The surface covered by this antibody Fv ran along one helix of the target and onto the neighbouring strands and loops, a polar patch that mixed acidic side chains with arginines. The target was a resolvase/invertase-type recombinase catalytic domain-containing protein from Bacillus. All structures and outcomes here came from computation, and none from laboratory measurement.

Target sequence: MASIIKAELVASGNHIALNQRLQSVIDEYNRQGLRVVIEDSYAESSRRGGNSSASSDLVRHVLVVGYDE

Starting design: VH: EVQLVQSGAEVKKPGSSVKVSCKASGYTFTDYDISWVRQAPGQGLEWMGEIEPYDRIAYYAQKFQGRVTITADESTSTAYMELSSLRSEDTAVYYCARFNYNTDSLDYWGQGTLVTVSS VL: NFMLTQPHSVSESPGKTVTISCTRSSGDIKRSSVQWYQQRPGSAPTTVIYRDNKRPSGVPDRFSGSIDSSSNSASLTISGLKTEDEADYYCQSRESLIRVQVFGGGTKLTVL

In silico complex, binder last:
Amino acid sequence: MASIIKAELVASGNHIALNQRLQSVIDEYNRQGLRVVIEDSYAESSRRGGNSSASSDLVRHVLVVGYDE
Amino acid sequence: EVQLVQSGAEVKKPGSSVKVSCKASGYTFTDYDISWVRQAPGQGLEWMGEIEPYDRIAYYAQKFQGRVTITADESTSTAYMELSSLRSEDTAVYYCARFNYNTDSLDYWGQGTLVTVSS
Amino acid sequence: NFMLTQPHSVSESPGKTVTISCTRSSGDIKRSSVQWYQQRPGSAPTTVIYRDNKRPSGVPDRFSGSIDSSSNSASLTISGLKTEDEADYYCQSRESLIRVQVFGGGTKLTVL
């Protein structure tokens, strides 16, 4: 039965930055021999510009989990 | 060409604060994190913290927690580091550097800002 | 939190090979990639190795990096030493979970 060894919630409102951080986390887990799974992904409103109704202020959250064999 | 240009040298008294600026150009400012690293005379590099400029989320080394504030202004492509309650051991060159997740490295550095804390 | 320990100084003659070690105090060295920076006097650091063993564009292939799991360390190897290689060298690694970057204490390389 696989055990969770590492987990990280990666979040950004910037898709370019999010993708870079995801790639970095996945590479780090792979270096440790972990099986990597994206267990959840969701977006929430950000208060970055002070206007919570703006859809461009969404922050994507991605849960990355690393399992042993 | 990626450039990080920092504000000029400062002389400060103990107990005061300093705010160093780092203006980025040659890339999309919000796509990369900015780290702050200091170096006391004759000493090594010491990471102070970083900021995600799009979301304005900052992270700090435990040593500096409570004394350092790192901010970013997207409209001017400028990051700031403010260190409060200055002591003589805070005399150092302060660098900003861009963190690149593709290489896991600080790939471009500012020229450094000398902060001297003396009575 | 972990520390990265480097020798304070190393020296070697032009044309020879030097190796600078970087030992991680806790946790496996392989948990995070290791970067190496060169700092010449009066200048900001520049990257010479990233992700353990990769060279940025413009860095000569006489610079190489390696990882030794048995000693829990990383190494920077500079072959064919030149006088221009005289500098301070820092290893660096990152703890992504807590968003902390750690530098080694630095190694002064003297080329005699």

Binder residues are marked HC (heavy chain) or LC (light chain) and numbered sequentially along each chain, not by an antibody scheme. Unmarked residues belong to the target. At the start, the HC covered Ser12 to Asn14, the helix up to Ser24, and Arg48, while the LC met Glu8 and the helix from Asp27 to Gln32. Each candidate was made from, and compared with, the best design so far, called the incumbent.

The first candidate changed HC proline 53 to threonine and LC arginine 31 to asparagine. The modelled interface improved greatly. HC position 53, in CDR-H2, had no steady target contact with either side chain, and LC Asn31, in CDR-L1, kept the arginine's backbone hydrogen bond and packing with Gln32. Elsewhere, HC Asp31 gained a backbone hydrogen bond to Gln20. These contacts hardly explained so large a gain, and neither edit could be credited alone. Both were carried forward.

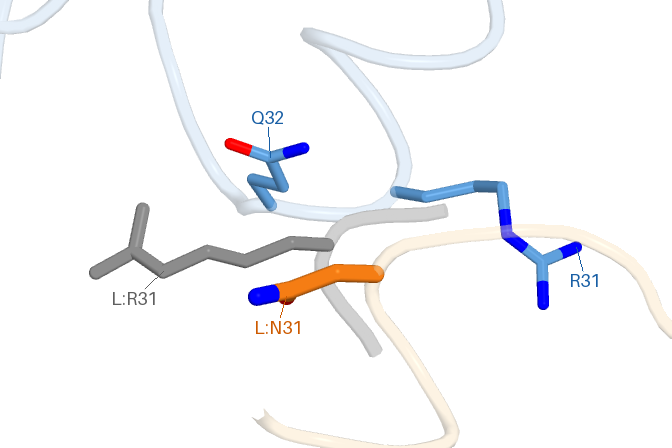
LC arginine 31 to asparagine beside Arg31 and Gln32, with the old side chain gray, the new one orange and target residues blue. The close-ups each come from a single predicted structure, whose polar contacts are dashed; some don't hold up in repeat predictions, and the text doesn't count them.

Changing LC serine 33 to lysine sent computed binding sharply down. The serine, in CDR-L1, had only grazed Arg31, and with lysine the binder could not be placed reliably. A positive charge beside that arginine may have been unfavorable, despite the acidic residues nearby.

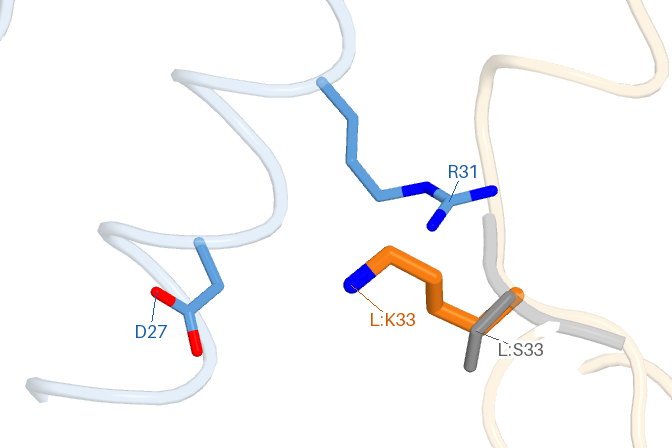
LC serine 33 to lysine, overlaid on the earlier pose near Asp27 and Arg31.

With HC aspartate 31 to glutamate, in CDR-H1, the modelled interface deteriorated badly. Aspartate had hydrogen-bonded to Asn14, rested against Ile16 and made a backbone hydrogen bond to Gln20. Glutamate kept only the Ile16 contact, and neighbouring HC Thr30 lost its backbone bond to Asn14. The charge was the same, so one extra methylene probably spoiled the fit around Asn14.

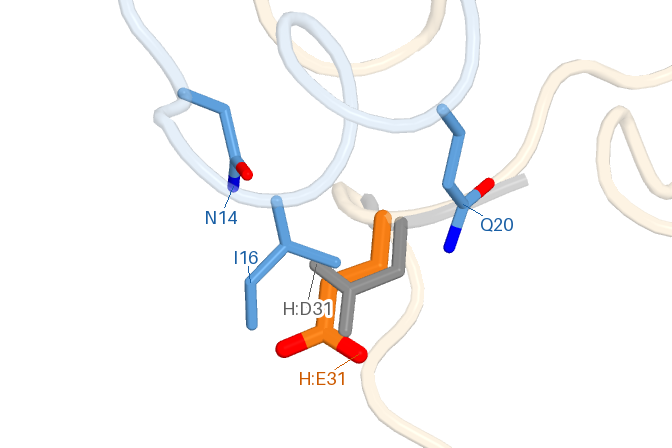
HC aspartate 31 to glutamate, with Asn14, Ile16 and Gln20.

The next candidate paired HC aspartate 31 to asparagine with LC asparagine 53 to aspartate, and computed binding went far down. HC Asn31 still met Asn14 and Ile16 but lost the Gln20 bond, while HC Arg56 gained a hydrogen bond to the Arg48 backbone. LC position 53, in CDR-L2, made no steady contact before or after. Such modest shifts left the drop unexplained, although either change in charge could have contributed.

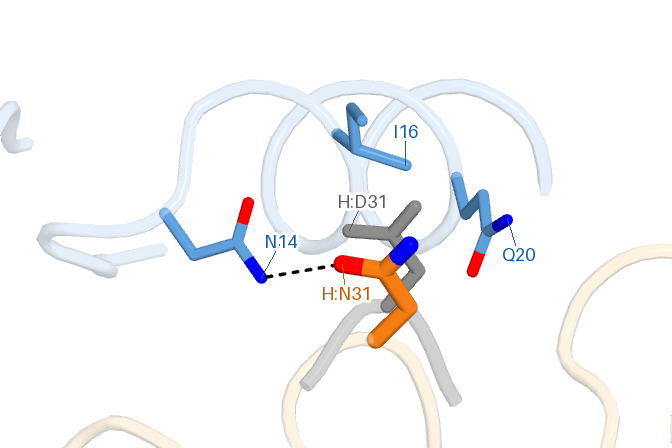
HC aspartate 31 to asparagine, with Asn14, Ile16 and Gln20.

HC tyrosine 54 to glutamine came together with LC leucine 97 to asparagine. The modelled interface deteriorated severely, and no dependable arrangement of the complex emerged. In CDR-H2 the tyrosine had lain against Gly13, Asn14 and Arg48, and in CDR-L3 the leucine had lain against Glu8. Both edits traded a packing surface for a polar amide, so either could have been responsible.

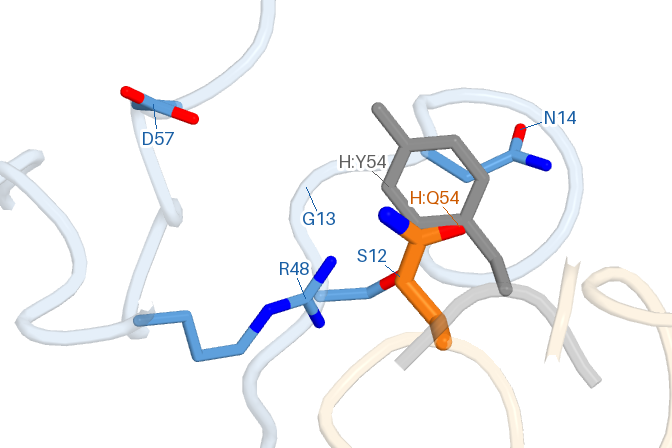
HC tyrosine 54 to glutamine near Gly13, Asn14 and Arg48.

After HC tyrosine 101 to leucine and LC leucine 97 to tryptophan, computed binding went steeply down. HC Tyr101, in CDR-H3, had covered Gln20, Arg21 and Ser24 on the helix, whereas the candidate's placement was uncertain. Leucine may have been too small to replace that ring, or tryptophan too bulky beside Glu8.

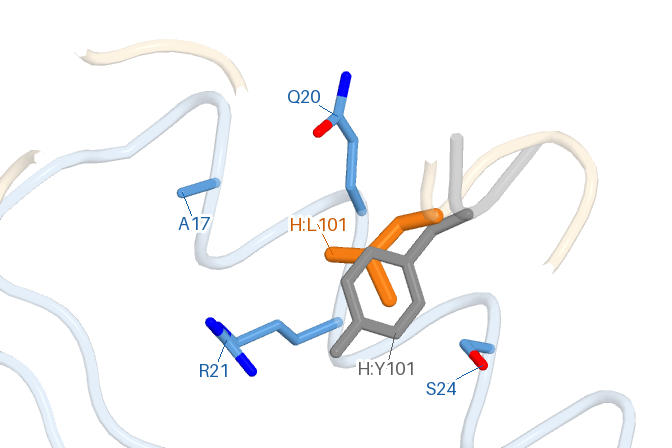
HC tyrosine 101 to leucine, with Ala17, Gln20, Arg21 and Ser24.

Editing LC lysine 30 to histidine, in CDR-L1, left computed binding about level. Histidine retained the backbone hydrogen bond to Arg31 and added a bond to that residue's main chain. An extra hydrogen bond need not pay, since polar groups give up bonds to water to form it. The incumbent stayed.

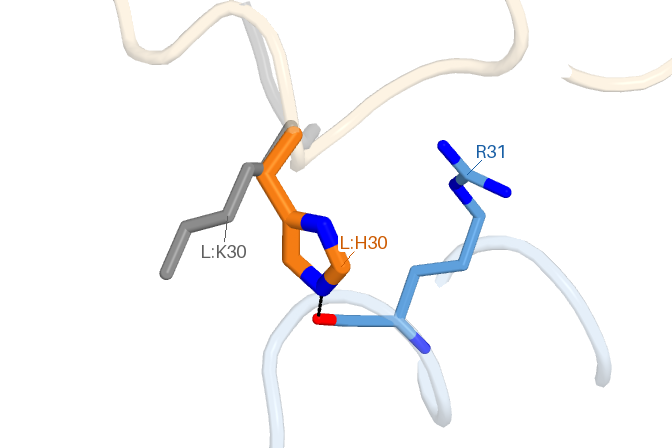
LC lysine 30 to histidine beside Arg31.

HC tyrosine 101 to glutamine was tried alone, and the modelled interface deteriorated greatly. The packing across Gln20, Arg21 and Ser24 gave way to a complex that could not be modelled with confidence. This single edit suggested that the helix favored a broad, flat ring, for which a flexible polar side chain was a poor substitute.

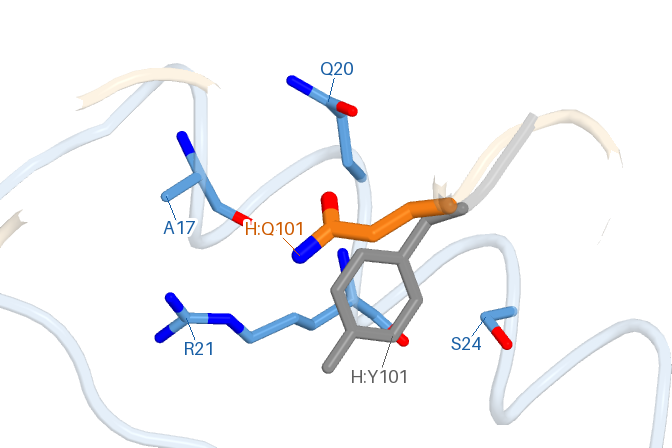
HC tyrosine 101 to glutamine, overlaid on the earlier pose near Gln20, Arg21 and Ser24.

HC glutamate 52 to tryptophan, in CDR-H2, drove computed binding far down. Glutamate had both packed against Arg21 and formed a salt bridge with it, and the candidate had no convincing position on the target. Tryptophan can stack on arginine, but here the lost charge, the added bulk or both apparently outweighed that possibility.

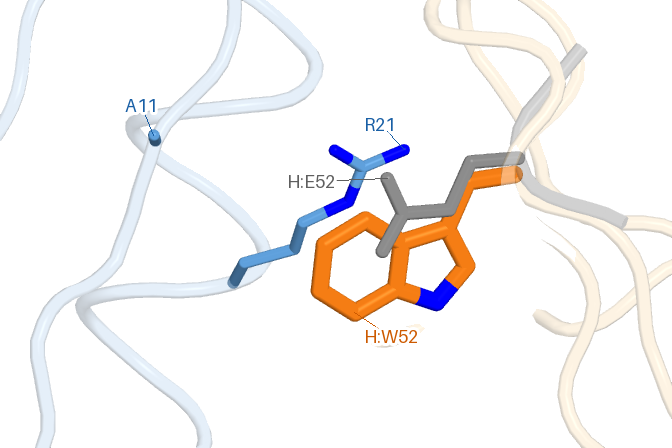
HC glutamate 52 to tryptophan, with Ala11 and Arg21.

Another candidate combined HC tyrosine 101 to histidine with LC asparagine 31 to tyrosine. The modelled interface deteriorated sharply, leaving the new contacts too uncertain to read. Histidine offered the helix a smaller, more polar ring, while tyrosine brought bulk to the spot where asparagine had met Gln32. Their effects could not be separated.

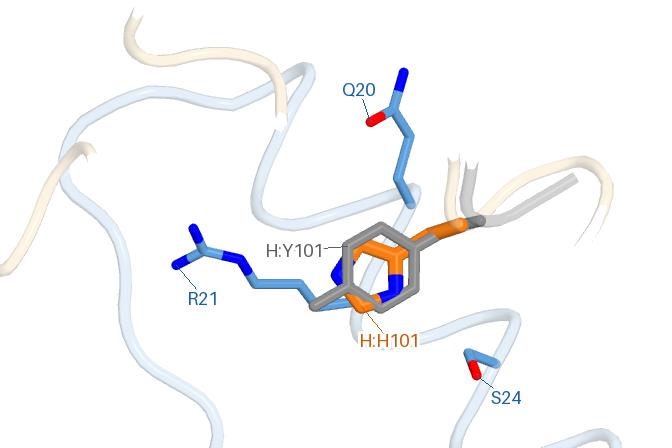
HC tyrosine 101 to histidine, with Gln20, Arg21 and Ser24.

When HC aspartate 31 to phenylalanine was joined by HC arginine 56 to alanine, computed binding went down heavily, and the binder's placement became doubtful. Phenylalanine had no side-chain group able to hydrogen-bond to Asn14. Alanine removed a positive charge close to Arg48, but also the long CDR-H2 side chain that had packed against it. Any relief from repulsion seemed too small to offset the losses.

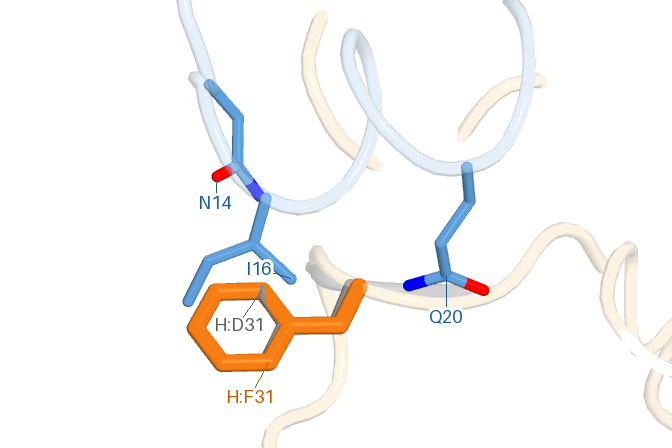
HC aspartate 31 to phenylalanine, overlaid on the earlier pose near Asn14, Ile16 and Gln20.

HC tyrosine 54 to valine was then paired with LC leucine 97 to asparagine, and the modelled interface deteriorated markedly. Valine touched Ala11, Ser12 and Val59 instead of Gly13, Asn14 and Arg48, while LC Asn97 hydrogen-bonded to Lys6 and made a backbone bond to Glu8. HC Asp31 moved from Ile16 to Ala17 and lost its Gln20 bond, and HC Thr30 let go of Asn14. The binder appeared to have shifted, and new contacts from HC Arg56 to Arg47 and HC Asn102 to Gln20 did not compensate.

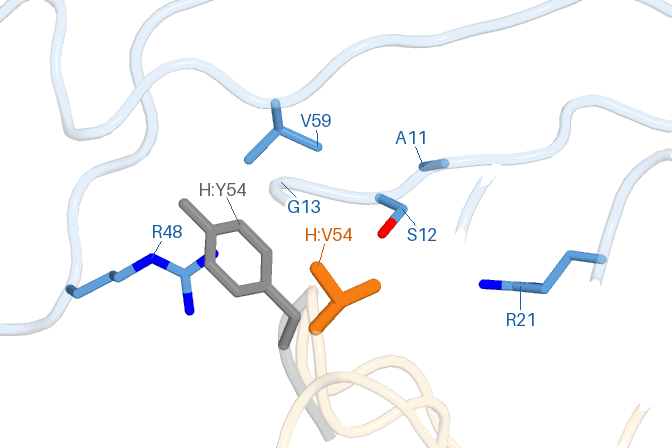
HC tyrosine 54 to valine near Ala11, Ser12, Gly13, Arg48 and Val59, with the old binder overlaid on the new pose.

HC aspartate 55 to glutamate, in CDR-H2, made no appreciable difference to computed binding. Both acids hydrogen-bonded to Ser12 and the Gly13 backbone. A salt bridge to Arg21 was lost, while HC Tyr54 gained packing and a hydrogen bond with Asp57, perhaps an even trade. The edit was not kept.

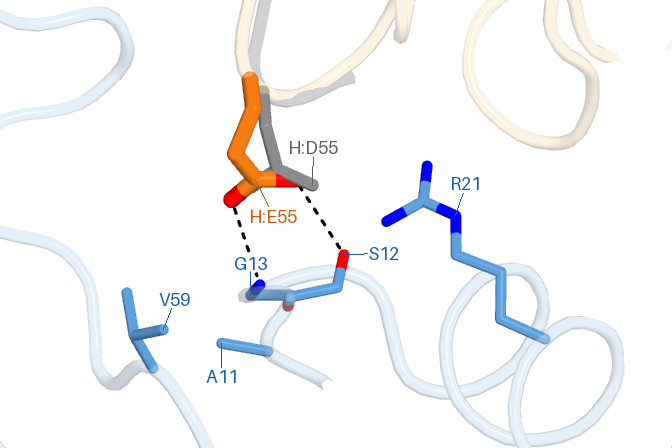
HC aspartate 55 to glutamate, with Ser12, Gly13 and Arg21.

With HC threonine 30 to leucine, in CDR-H1, computed binding went down. The backbone hydrogen bond to Asn14 survived, so the contacts did not account for the decline. A larger, greasy side chain may simply have suited this polar setting less well.

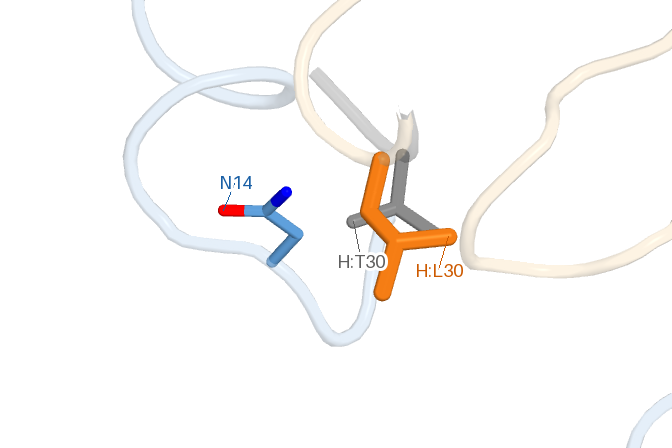
HC threonine 30 to leucine beside Asn14.

LC serine 33 to valine left the modelled interface about as good as before. Valine packed against Arg31, which serine had scarcely reached, but HC Asp31 lost its Gln20 bond and LC Asn31 its packing on Gln32. Gains and losses may have cancelled, and the incumbent was retained.

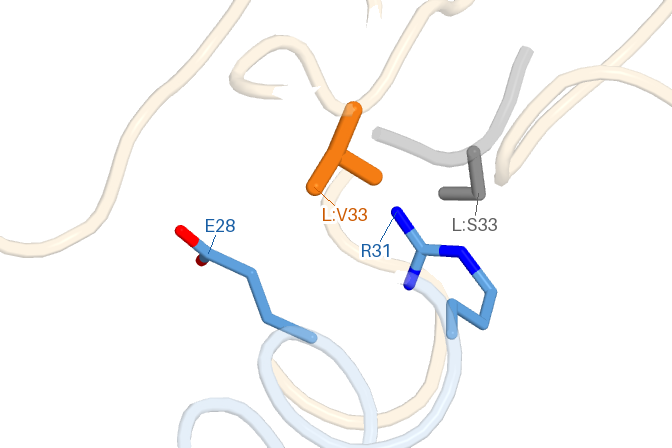
LC serine 33 to valine, with Glu28 and Arg31.

With LC serine 33 to phenylalanine, the modelled interface improved. The ring lay across Asp27, Glu28 and Arg31, and further packing appeared between LC Lys30 and Arg31 and between LC Arg51 and Asp27. The same contacts were lost as with valine, but the wider coverage probably outweighed them. Charged side chains have carbon stems on which a neutral ring can rest, without the charge that lysine had brought. This candidate became the incumbent.

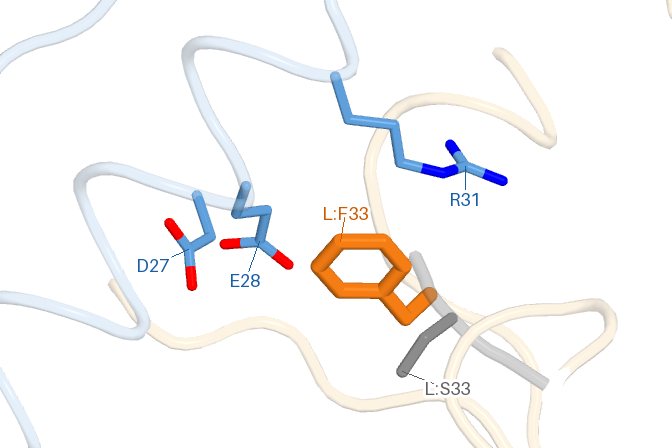
LC serine 33 to phenylalanine, with Asp27, Glu28 and Arg31.

Combining HC tyrosine 101 to alanine with LC aspartate 52 to serine took computed binding far down, with no trustworthy model of the complex. Alanine removed the ring that had covered the helix, and serine removed the CDR-L2 charge that had formed a salt bridge with Arg31. Either loss might have been enough.

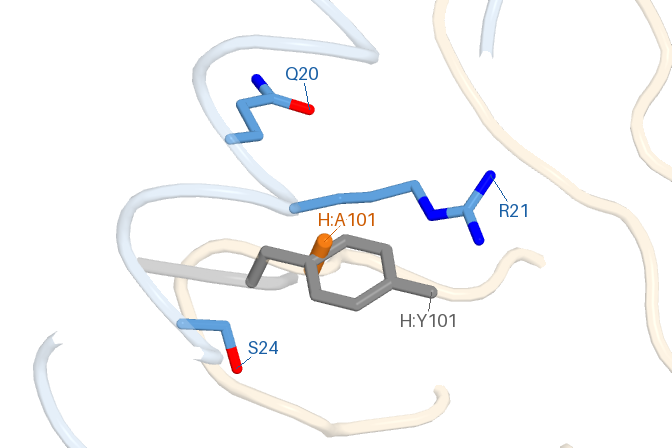
HC tyrosine 101 to alanine, with Gln20, Arg21 and Ser24.

After HC tyrosine 32 to histidine and LC lysine 30 to tyrosine, computed binding was essentially unchanged. HC position 32, in CDR-H1, only brushed Gln20 with either ring. LC Tyr30 kept the backbone bond and packing with Arg31 and also reached Gln32, to no evident net benefit. Neither edit was adopted.

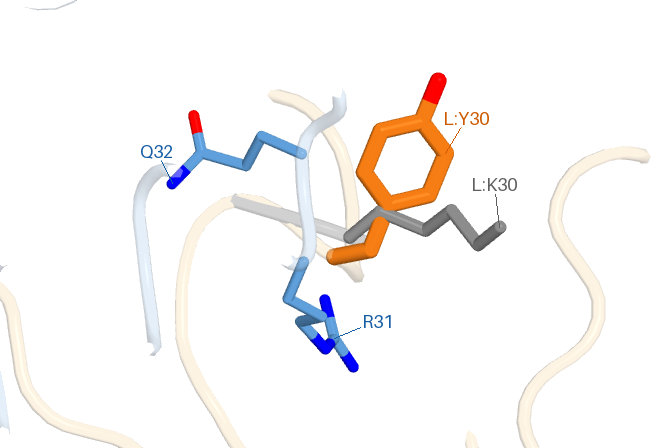
LC lysine 30 to tyrosine beside Arg31 and Gln32.

The best design overall carried HC proline 53 to threonine, LC arginine 31 to asparagine and LC serine 33 to phenylalanine. Its computed binding was far above that of the start, although its interface was predicted with only moderate confidence.

Final design: VH: EVQLVQSGAEVKKPGSSVKVSCKASGYTFTDYDISWVRQAPGQGLEWMGEIETYDRIAYYAQKFQGRVTITADESTSTAYMELSSLRSEDTAVYYCARFNYNTDSLDYWGQGTLVTVSS VL: NFMLTQPHSVSESPGKTVTISCTRSSGDIKNSFVQWYQQRPGSAPTTVIYRDNKRPSGVPDRFSGSIDSSSNSASLTISGLKTEDEADYYCQSRESLIRVQVFGGGTKLTVL

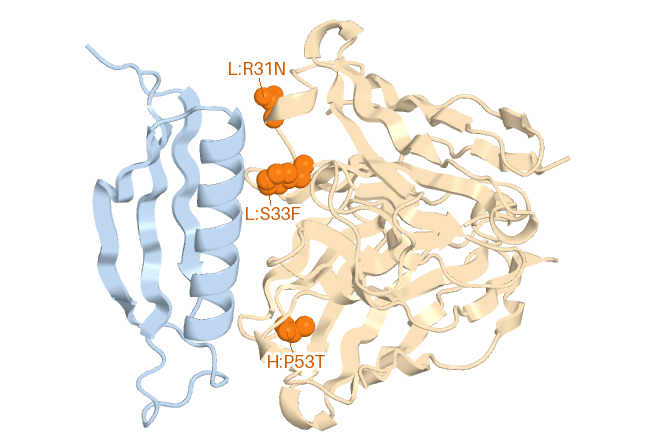
The final complex, with the target pale blue, the binder pale orange and side chains that differ from the start as orange spheres.

Against this target, the predictions favored aromatic rings laid over a polar surface: HC Tyr101 on Gln20, Arg21 and Ser24, LC Phe33 on Asp27, Glu28 and Arg31, and probably HC Tyr54 on Gly13, Asn14 and Arg48, though it was never edited alone. They also favored a short acid at HC position 31 beside Asn14, glutamate at HC position 52 facing Arg21, and HC Thr53 with LC Asn31 as a pair. Salt bridges from LC Arg51 to Asp27, LC Asp52 to Arg31 and framework HC Glu74 to Arg48 completed the modelled interface, without being tested individually. LC position 30 tolerated histidine or tyrosine, and HC position 55 took either acid. The changes to avoid, by these predictions, were lysine at LC position 33, leucine at HC position 30, tryptophan at HC position 52, a longer side chain at HC position 31, and smaller replacements for the tyrosines that covered the target.